Designing a nanobody against UPF0237 protein ENW53_05135

An isoleucine sits in a strand of the target, UPF0237 protein ENW53_05135, between an asparagine and a pair of acidic residues. This strand and a neighbouring helix make up most of the site considered here.

The target sequence is MSAKELAVITVMGRDRPGLVAGISRVLAENEVNIEDISQTILQDMFSMILMVDISSCKVSFEDLDEALQQEGRRLGVKILMQHKKIFDFMHRI

The binder, a nanobody of 115 residues, starts as QVQLVESGGGLVQAGGSLRLSCAASGFTSPILVMYWYRQAPGKEREWVAAIDWDSGATEYADSVKGRFTISRDNAKNTVYLQMNSLKPEDTAVYYCYVLARRSYWGQGTQVTVSA

Folding the sequences together gives this model.
Amino acid sequence: MSAKELAVITVMGRDRPGLVAGISRVLAENEVNIEDISQTILQDMFSMILMVDISSCKVSFEDLDEALQQEGRRLGVKILMQHKKIFDFMHRI
Amino acid sequence: QVQLVESGGGLVQAGGSLRLSCAASGFTSPILVMYWYRQAPGKEREWVAAIDWDSGATEYADSVKGRFTISRDNAKNTVYLQMNSLKPEDTAVYYCYVLARRSYWGQGTQVTVSA
């Protein structure tokens, strides 16, 4: 098994049915594995952070980001994806 | 250890029915969603159906609406796919996919629909 390549996905917006299902479907279709997921619902606000392994992803980081942005627009939420190395650099600083 | 055990695949004539099962065990965190996916030879993997574990809400791909039904047995951590009015184009390996703290894929079960 090759080394993992990790990214962090942040989701925020109004809570609605199907948020987790829709986002995880996009990831699964692009062969991106979810390594950890944490979600919080505060009244009608939804927040979720996903750690994902993109080492087997069949499309570029940019294409995956666009697919997630498109799903975010369909679901009415904001989705941001960042490579985990950015967080590693921030931690050192 | 997490295990996913799929069963119920096989050979069936067009118009027939099959029921797939996926039993999940060894989970230490709550299951959030269970899905069925399929992959026909030479084609991309295709989403088929989903069930939200807590609410029981279901969603289906347009190609299977009205013919396939996803259901669950929370006590057994088992998801089912009832496939009716099967067509040759439904021929594929069907995969169970479970989302909990992380994602898990089953090994797949073959469904073959003959004309």
């Amino acid at each position: 098994m090759s080394a993992k390549e990790l990214a962090v996905i942040t989701v925020m917006g109004r809570d609605r049915p199907g948020l987790v299902a829709g986002i995880s479907r996009v990831l699964a279709e692009n062969e991106v594995n979810i390594e950890d997921i944490s979600q919080t619902i505060l009244q009608d606000m939804f927040s979720m952070i996903l750690m994902v392994d993109i080492s087997s992803c069949k499309v570029s980081f940019e294409d995956l980001d666009e697919a997630l942005q498109q799903e975010g627009r369909r679901l009415g939420v904001k989705i941001l994806m960042q490579h985990k190395k950015i967080f590693d650099f921030m931690h050192r600083i | 250890q997490v295990q996913l055990v799929e069963s119920g695949g096989g050979l069936v004539q067009a118009g027939g029915s099959l029921r797939l099962s996926c039993a999940a065990s060894g989970f230490t965190s709550p299951i959030l969603v269970m899905y069925w996916y399929r992959q026909a030879p030479g084609k991309e993997r295709e989403w088929v159906a989903a069930i939200d574990w807590d609410s029981g809400a279901t969603e289906y791909a347009d190609s299977v609406k009205g013919r396939f039904t996803i259901s669950r047995d929370n006590a057994k951590n088992t998801v089912y796919l009832q496939m009716n009015s099967l067509k040759p184009e439904d021929t594929a390996v069907y995969y169970c996919y479970v989302l909990a703290r992380r994602s898990y894929w089953g090994q797949g079960t073959q469904v073959t629909v003959s004309a």

All structures and binding outcomes below come from computation, and none has been measured. Nanobody residues are numbered straight along the chain, not by an antibody scheme. Every swap is in the binder, and each trial is compared with the parent sequence, the best design up to that point.

Trial 1 makes L99V + A100W in CDR3. The starting design has no reliable pose, so the old residues have no contacts to describe. The pair is predicted to strengthen binding and becomes the parent sequence. V99 rests against target I34, while W100 only grazes target I37. A compact hydrophobic side chain plausibly suits the isoleucine, although either swap could be responsible.

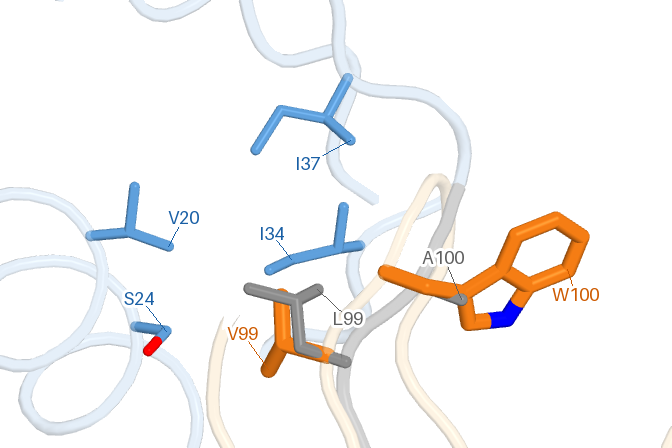
L99V + A100W near target V20, I34 and I37, with old side chains in gray, new ones in orange and target residues in blue. The close-ups each come from a single predicted structure, whose polar contacts are dashed; the text goes by what most predictions agree on, which may be fewer bonds.

Trial 2 tests E59D + S103L. E59, in CDR2, brushes target R25 and R74. S103, in CDR3, packs against target I34 and hydrogen bonds to its main chain, both backbone to backbone and through a further bond. The modelled interface deteriorates sharply, leaving no dependable pose. Leucine lacks serine's hydroxyl and may crowd this close pairing.

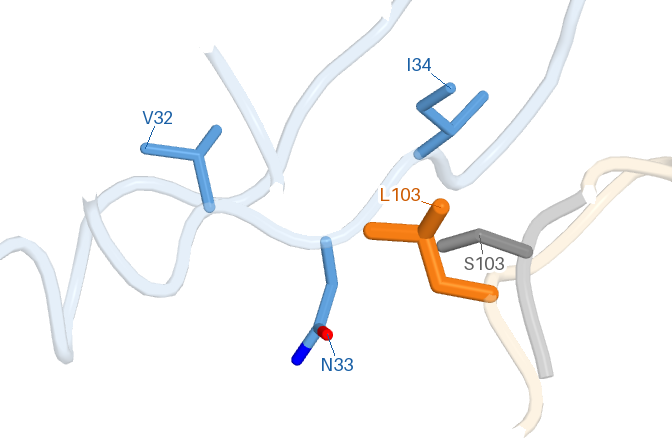
S103L beside target V32, N33 and I34.

In trial 3, Y97F + S103T alters a CDR3 tyrosine lying on target A28 and the serine bonded to target I34. The variant underperforms in silico and cannot be placed with confidence. Both swaps are conservative, so either the tyrosine's hydroxyl matters or position 103 has little room for threonine's extra methyl.

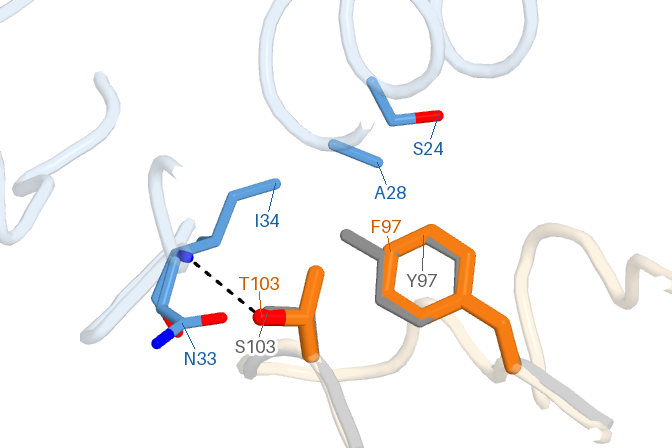
Y97F + S103T with target S24, A28, N33 and I34.

Trial 4, V99W + S103W, replaces two residues that touch target I34. It is predicted to weaken binding greatly, and no clear pose emerges. Two indole rings are probably more than this space can hold.

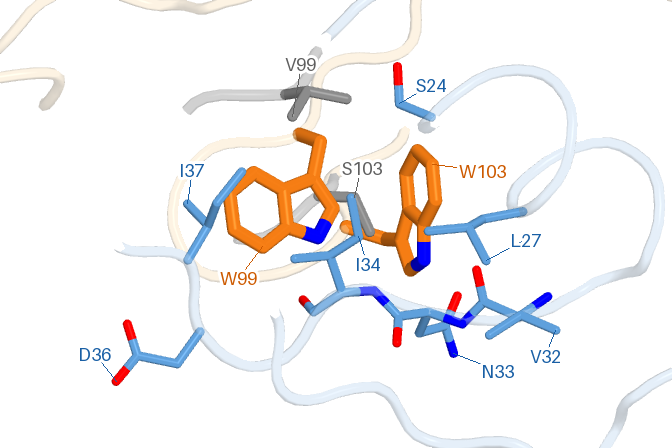
V99W + S103W laid onto the parent's pose, near target S24, I34 and I37.

Trial 5 combines V33L + R101W. V33, in CDR1, lies against target V20 and A21. R101, in CDR3, forms a salt bridge with target D36 and a backbone hydrogen bond with target I37. In silico the pair underperforms badly, with no settled placement. The lost charge or added bulk at either position could be the cause.

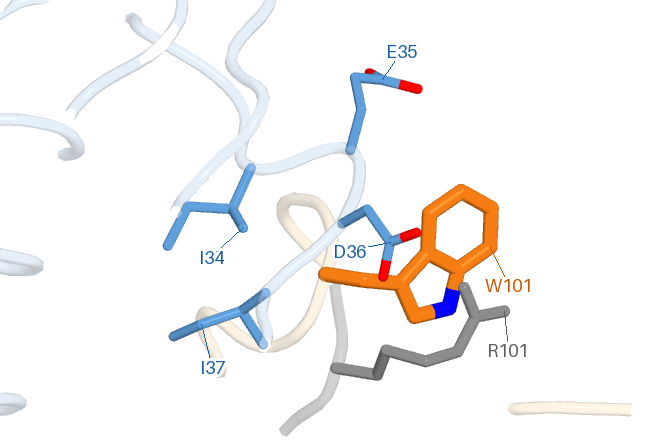
R101W laid onto the parent's pose, along target I34 to I37.

Trial 6 brings D52L + R102K. D52, in CDR2, just reaches target G18. R102, in CDR3, packs and forms a salt bridge with target E35, while lying near the like charge of target K4. The modelled interface deteriorates severely and the pose becomes uncertain. Lysine keeps the charge, so the loss may reflect arginine's shape or the new leucine.

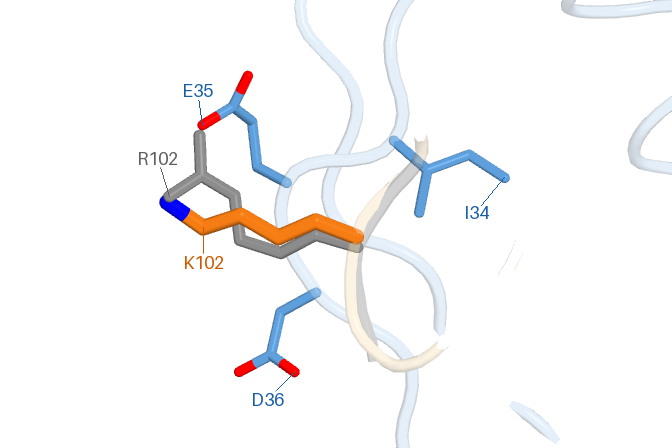
R102K beside target I34, E35 and D36.

Trial 7 is V33Y + S103I, changing the valine on target V20 and A21 and the serine paired with target I34. Predicted binding weakens greatly, without a trustworthy pose. Both replacements are larger, which suggests crowding at the helix, the strand or both.

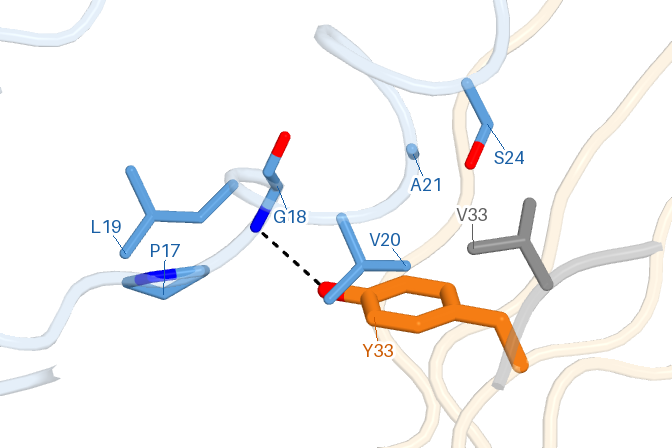
V33Y near target P17, V20, A21 and S24.

Trial 8 makes L32M + Y35S in CDR1. L32 touches target V20 and I37. Y35 packs against target A21, S24 and R25, hydrogen bonding to S24 and to the backbone of the other two. This variant outperforms its parent by a wide margin in silico, and both swaps are carried forward. M32 keeps the leucine's partners and adds target Q39. S35 makes no lasting contact, and framework Y37 loses target E29. Methionine's reach may help, or removing the tyrosine may let the helix settle better. A residue with many contacts can evidently be dispensable.

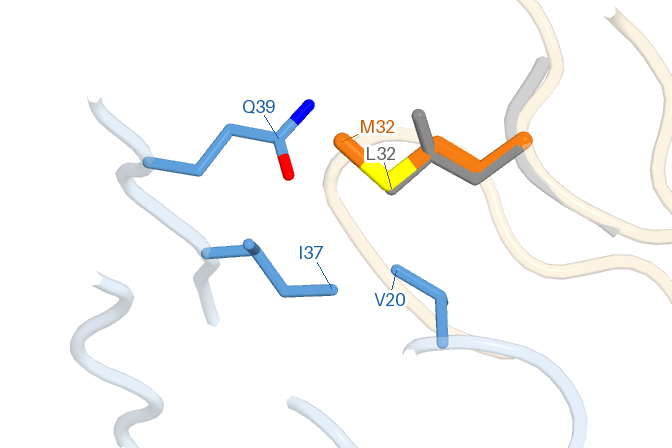
L32M with target V20, I37 and Q39.

In trial 9, V99L + S103V again changes two neighbours of target I34. The swaps are predicted to weaken binding substantially. Both new residues still touch the isoleucine, and V103 keeps the backbone pairing, but the additional hydrogen bond disappears, as expected if serine's hydroxyl supplies it. Binder A57 gains target P17 while framework W105 leaves target A28, suggesting a shifted fit.

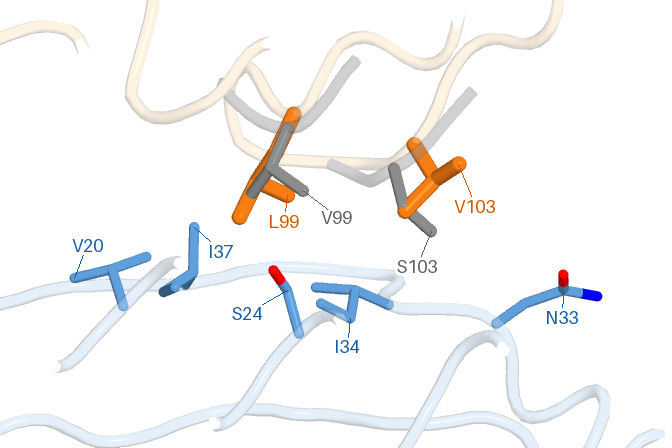
V99L + S103V with target V20, N33, I34 and I37.

Trial 10 tries Y97W + S103L, at the tyrosine on target A28 and the serine on target I34. The modelled interface deteriorates markedly, and no convincing pose remains. S103L also appears in trial 2, making it a suspect, though never tested alone.

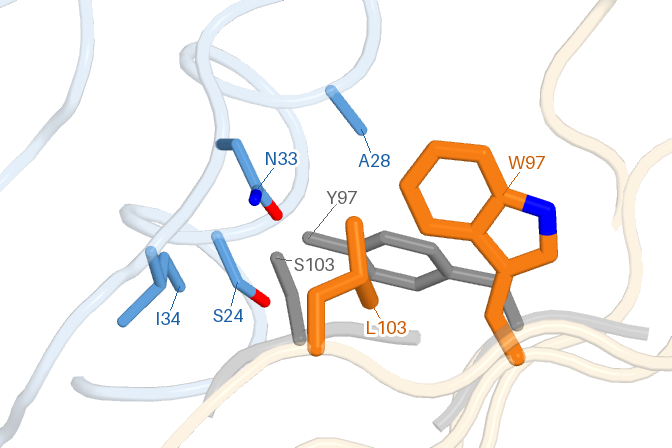
Y97W + S103L near target S24, A28, N33 and I34.

Trial 11 introduces M32F + W100A. M32 contacts target V20, I37 and Q39, whereas W100 merely skims I37. The modelled interface improves, and this becomes the parent sequence. F32 holds the same partners, and A100 still skims I37. Target V20 now packs against binder V99 in place of V33. The rigid ring may fill the hydrophobic patch better, and the tryptophan appears unnecessary.

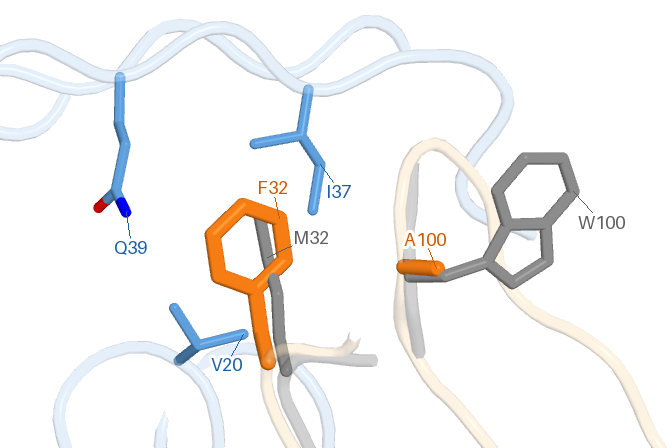
M32F + W100A with target V20, I37 and Q39.

Trial 12 pairs A57T + V99L. A57, in CDR2, lightly touches target P17, and V99 sits against target V20 and I34. The result underperforms in silico. T57 remains marginal, while L99 keeps I34 but loses V20. Despite new framework contacts with target E29 and N33, binder S55 loses its packing on P17 and S103 its packing on I34. Leucine's longer shape may displace the loop.

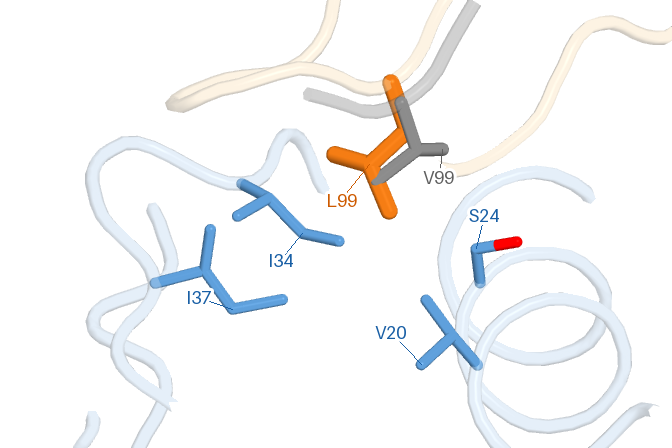
V99L among target V20, S24, I34 and I37.

Trial 13 makes F32N + E59K. F32 covers target V20, I37 and Q39, and E59 by now forms a salt bridge with target R74. Binding is predicted to weaken. N32 retains only V20, and K59 puts a positive charge beside the arginine. Reduced hydrophobic cover and repulsion are both plausible causes.

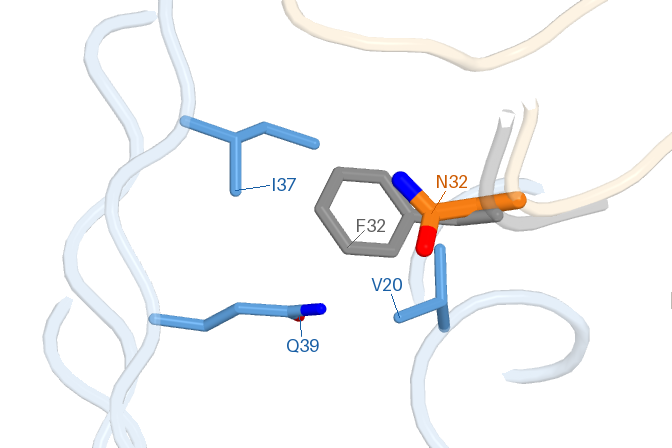
F32N with target V20, I37 and Q39.

Trial 14, F32M + R101D, changes that same phenylalanine and the arginine that packs and forms a salt bridge with target D36. The modelled interface holds about level, and the parent sequence stays. M32 keeps the ring's partners. D101 loses D36 but preserves the backbone bond to target I37, while binder V33 and W47 pick up target V20 and E29. Since charge reversal is tolerated here, the salt bridge seems to matter little.

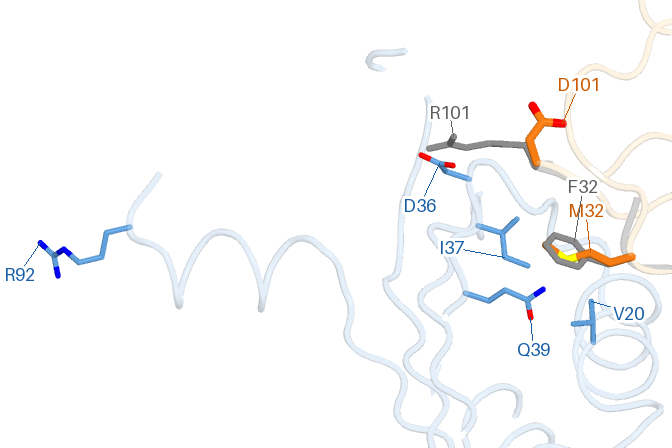
F32M + R101D near target V20, D36, I37 and Q39.

In trial 15, E59T + R101W replaces the salt bridge partners of target R74 and D36. The variant underperforms its parent in silico. T59 finds no stable contact, and W101 keeps only the backbone bond to target I37. Given trial 14, losing E59 is the likelier cause, though tryptophan's bulk may contribute.

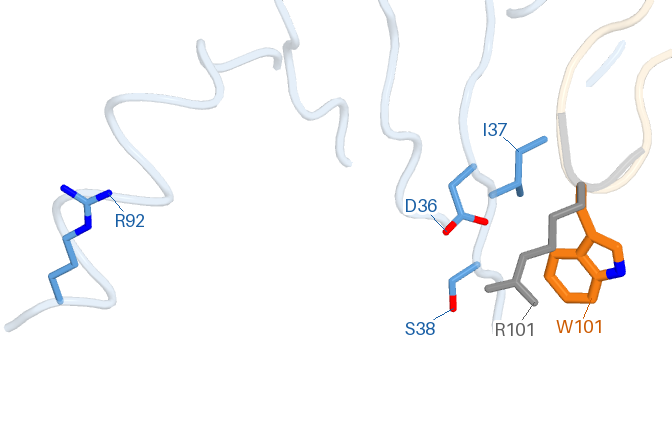
W101, introduced by R101W, beside target D36, I37 and S38.

Trial 16 tests Y97G + R102K. Y97 lies across target S24 and A28, and R102 against target E35. A large weakening of binding is predicted. K102 still packs there, but G97 has no steady partner, and contacts gained by binder V33, R45 and W47 do not compensate. Removing the ring probably leaves a gap over the helix, although R102K also features in trial 6.

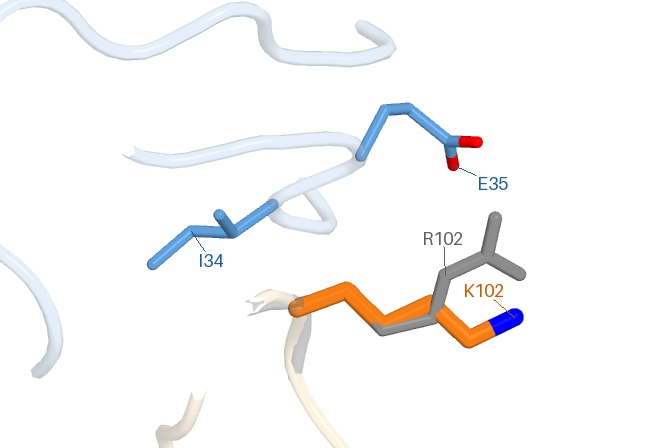
R102K with target I34 and E35.

Trial 17 is Y97R + V99I, at the tyrosine on target S24 and A28 and the valine on target V20 and I34. The modelled interface deteriorates heavily. R97 hydrogen bonds to the backbone of S24, and I99 packs against S24 in place of the valine's hydrophobic partners. Binder S103 loses its hydrogen bonds to I34, suggesting that the loop has slipped off the strand.

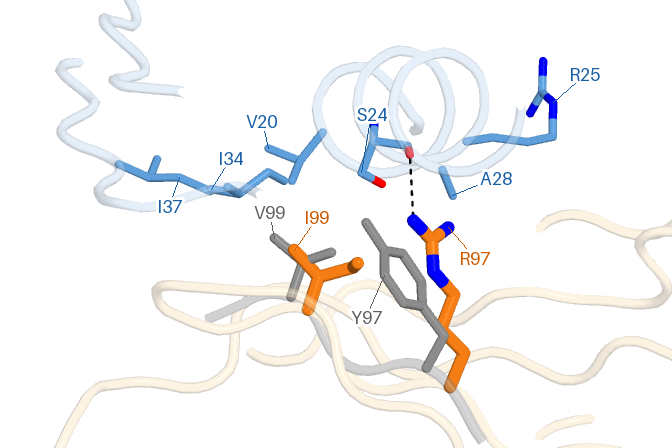
Y97R + V99I with target V20, S24, A28 and I34.

Trial 18 applies V99I + S103W to the valine on target V20 and I34 and the serine bonded to I34. It underperforms by far in silico and yields no credible pose. Extra bulk on both sides of the isoleucine likely obstructs the pairing.

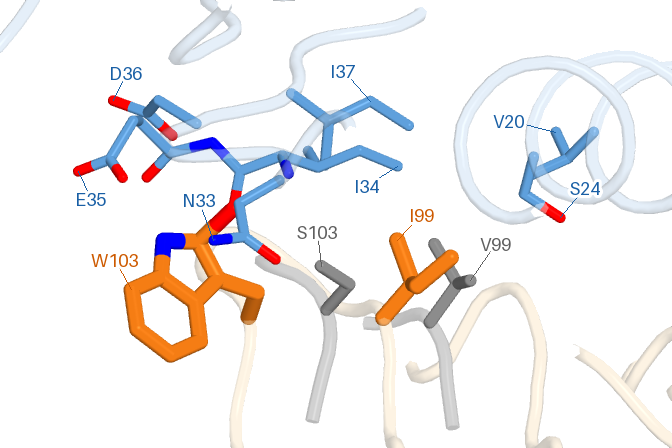
V99I + S103W near target V20, N33, I34 and I37.

Trial 19 makes R101I + S103I, at the residues whose backbones bond to target I37 and I34. The pair is predicted to weaken binding severely, and the pose is unresolved. As position 101 tolerates aspartate, suspicion falls more on position 103, though isoleucine could be unsuitable at both.

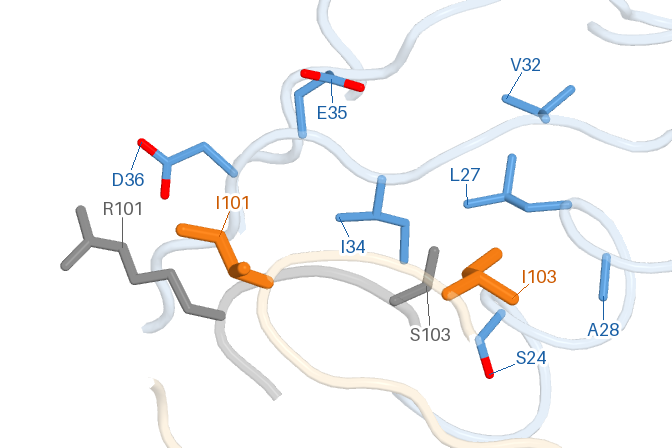
R101I + S103I near target A28, I34, E35 and D36.

The best design overall is that of trial 11, which carries L32F, Y35S and L99V relative to the start. It far outperforms the starting design in silico, and its predicted interface is confident.

Its sequence is QVQLVESGGGLVQAGGSLRLSCAASGFTSPIFVMSWYRQAPGKEREWVAAIDWDSGATEYADSVKGRFTISRDNAKNTVYLQMNSLKPEDTAVYYCYVVARRSYWGQGTQVTVSA

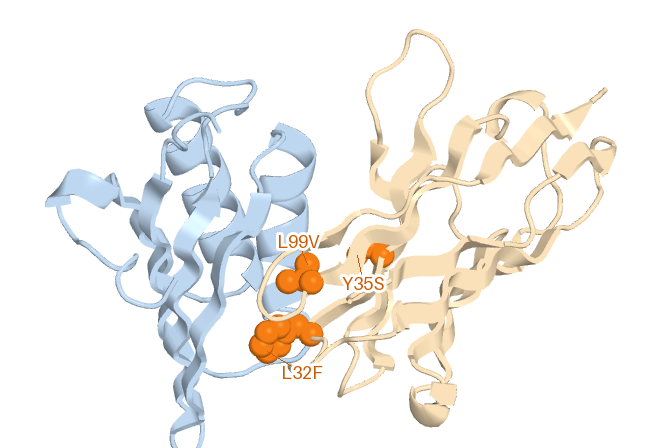
The final complex, with the target in pale blue, the binder in pale orange and side chains that differ from the start as orange spheres.

The predictions favor a binder whose CDR3 runs along the target strand, with backbone bonds from position 101 to target I37 and from 103 to target I34. They favor small serine at 103, compact valine at 99 against target V20 and I34, and phenylalanine or methionine at 32 over target V20, I37 and Q39. They also favor tyrosine at 97 on target S24 and A28, valine at 33 on target A21, glutamate at 59 facing target R74, and arginine at 102 beside target E35. Serine serves at 35, alanine suffices at 100, and the charge at 101 appears negotiable.

What they disfavor is extra bulk at 33 or 103, anything larger than valine at 99, replacing the tyrosine at 97, a small polar residue at 32, and a positive charge at 59. Because every trial makes two swaps, these preferences are inferred from patterns across the variants.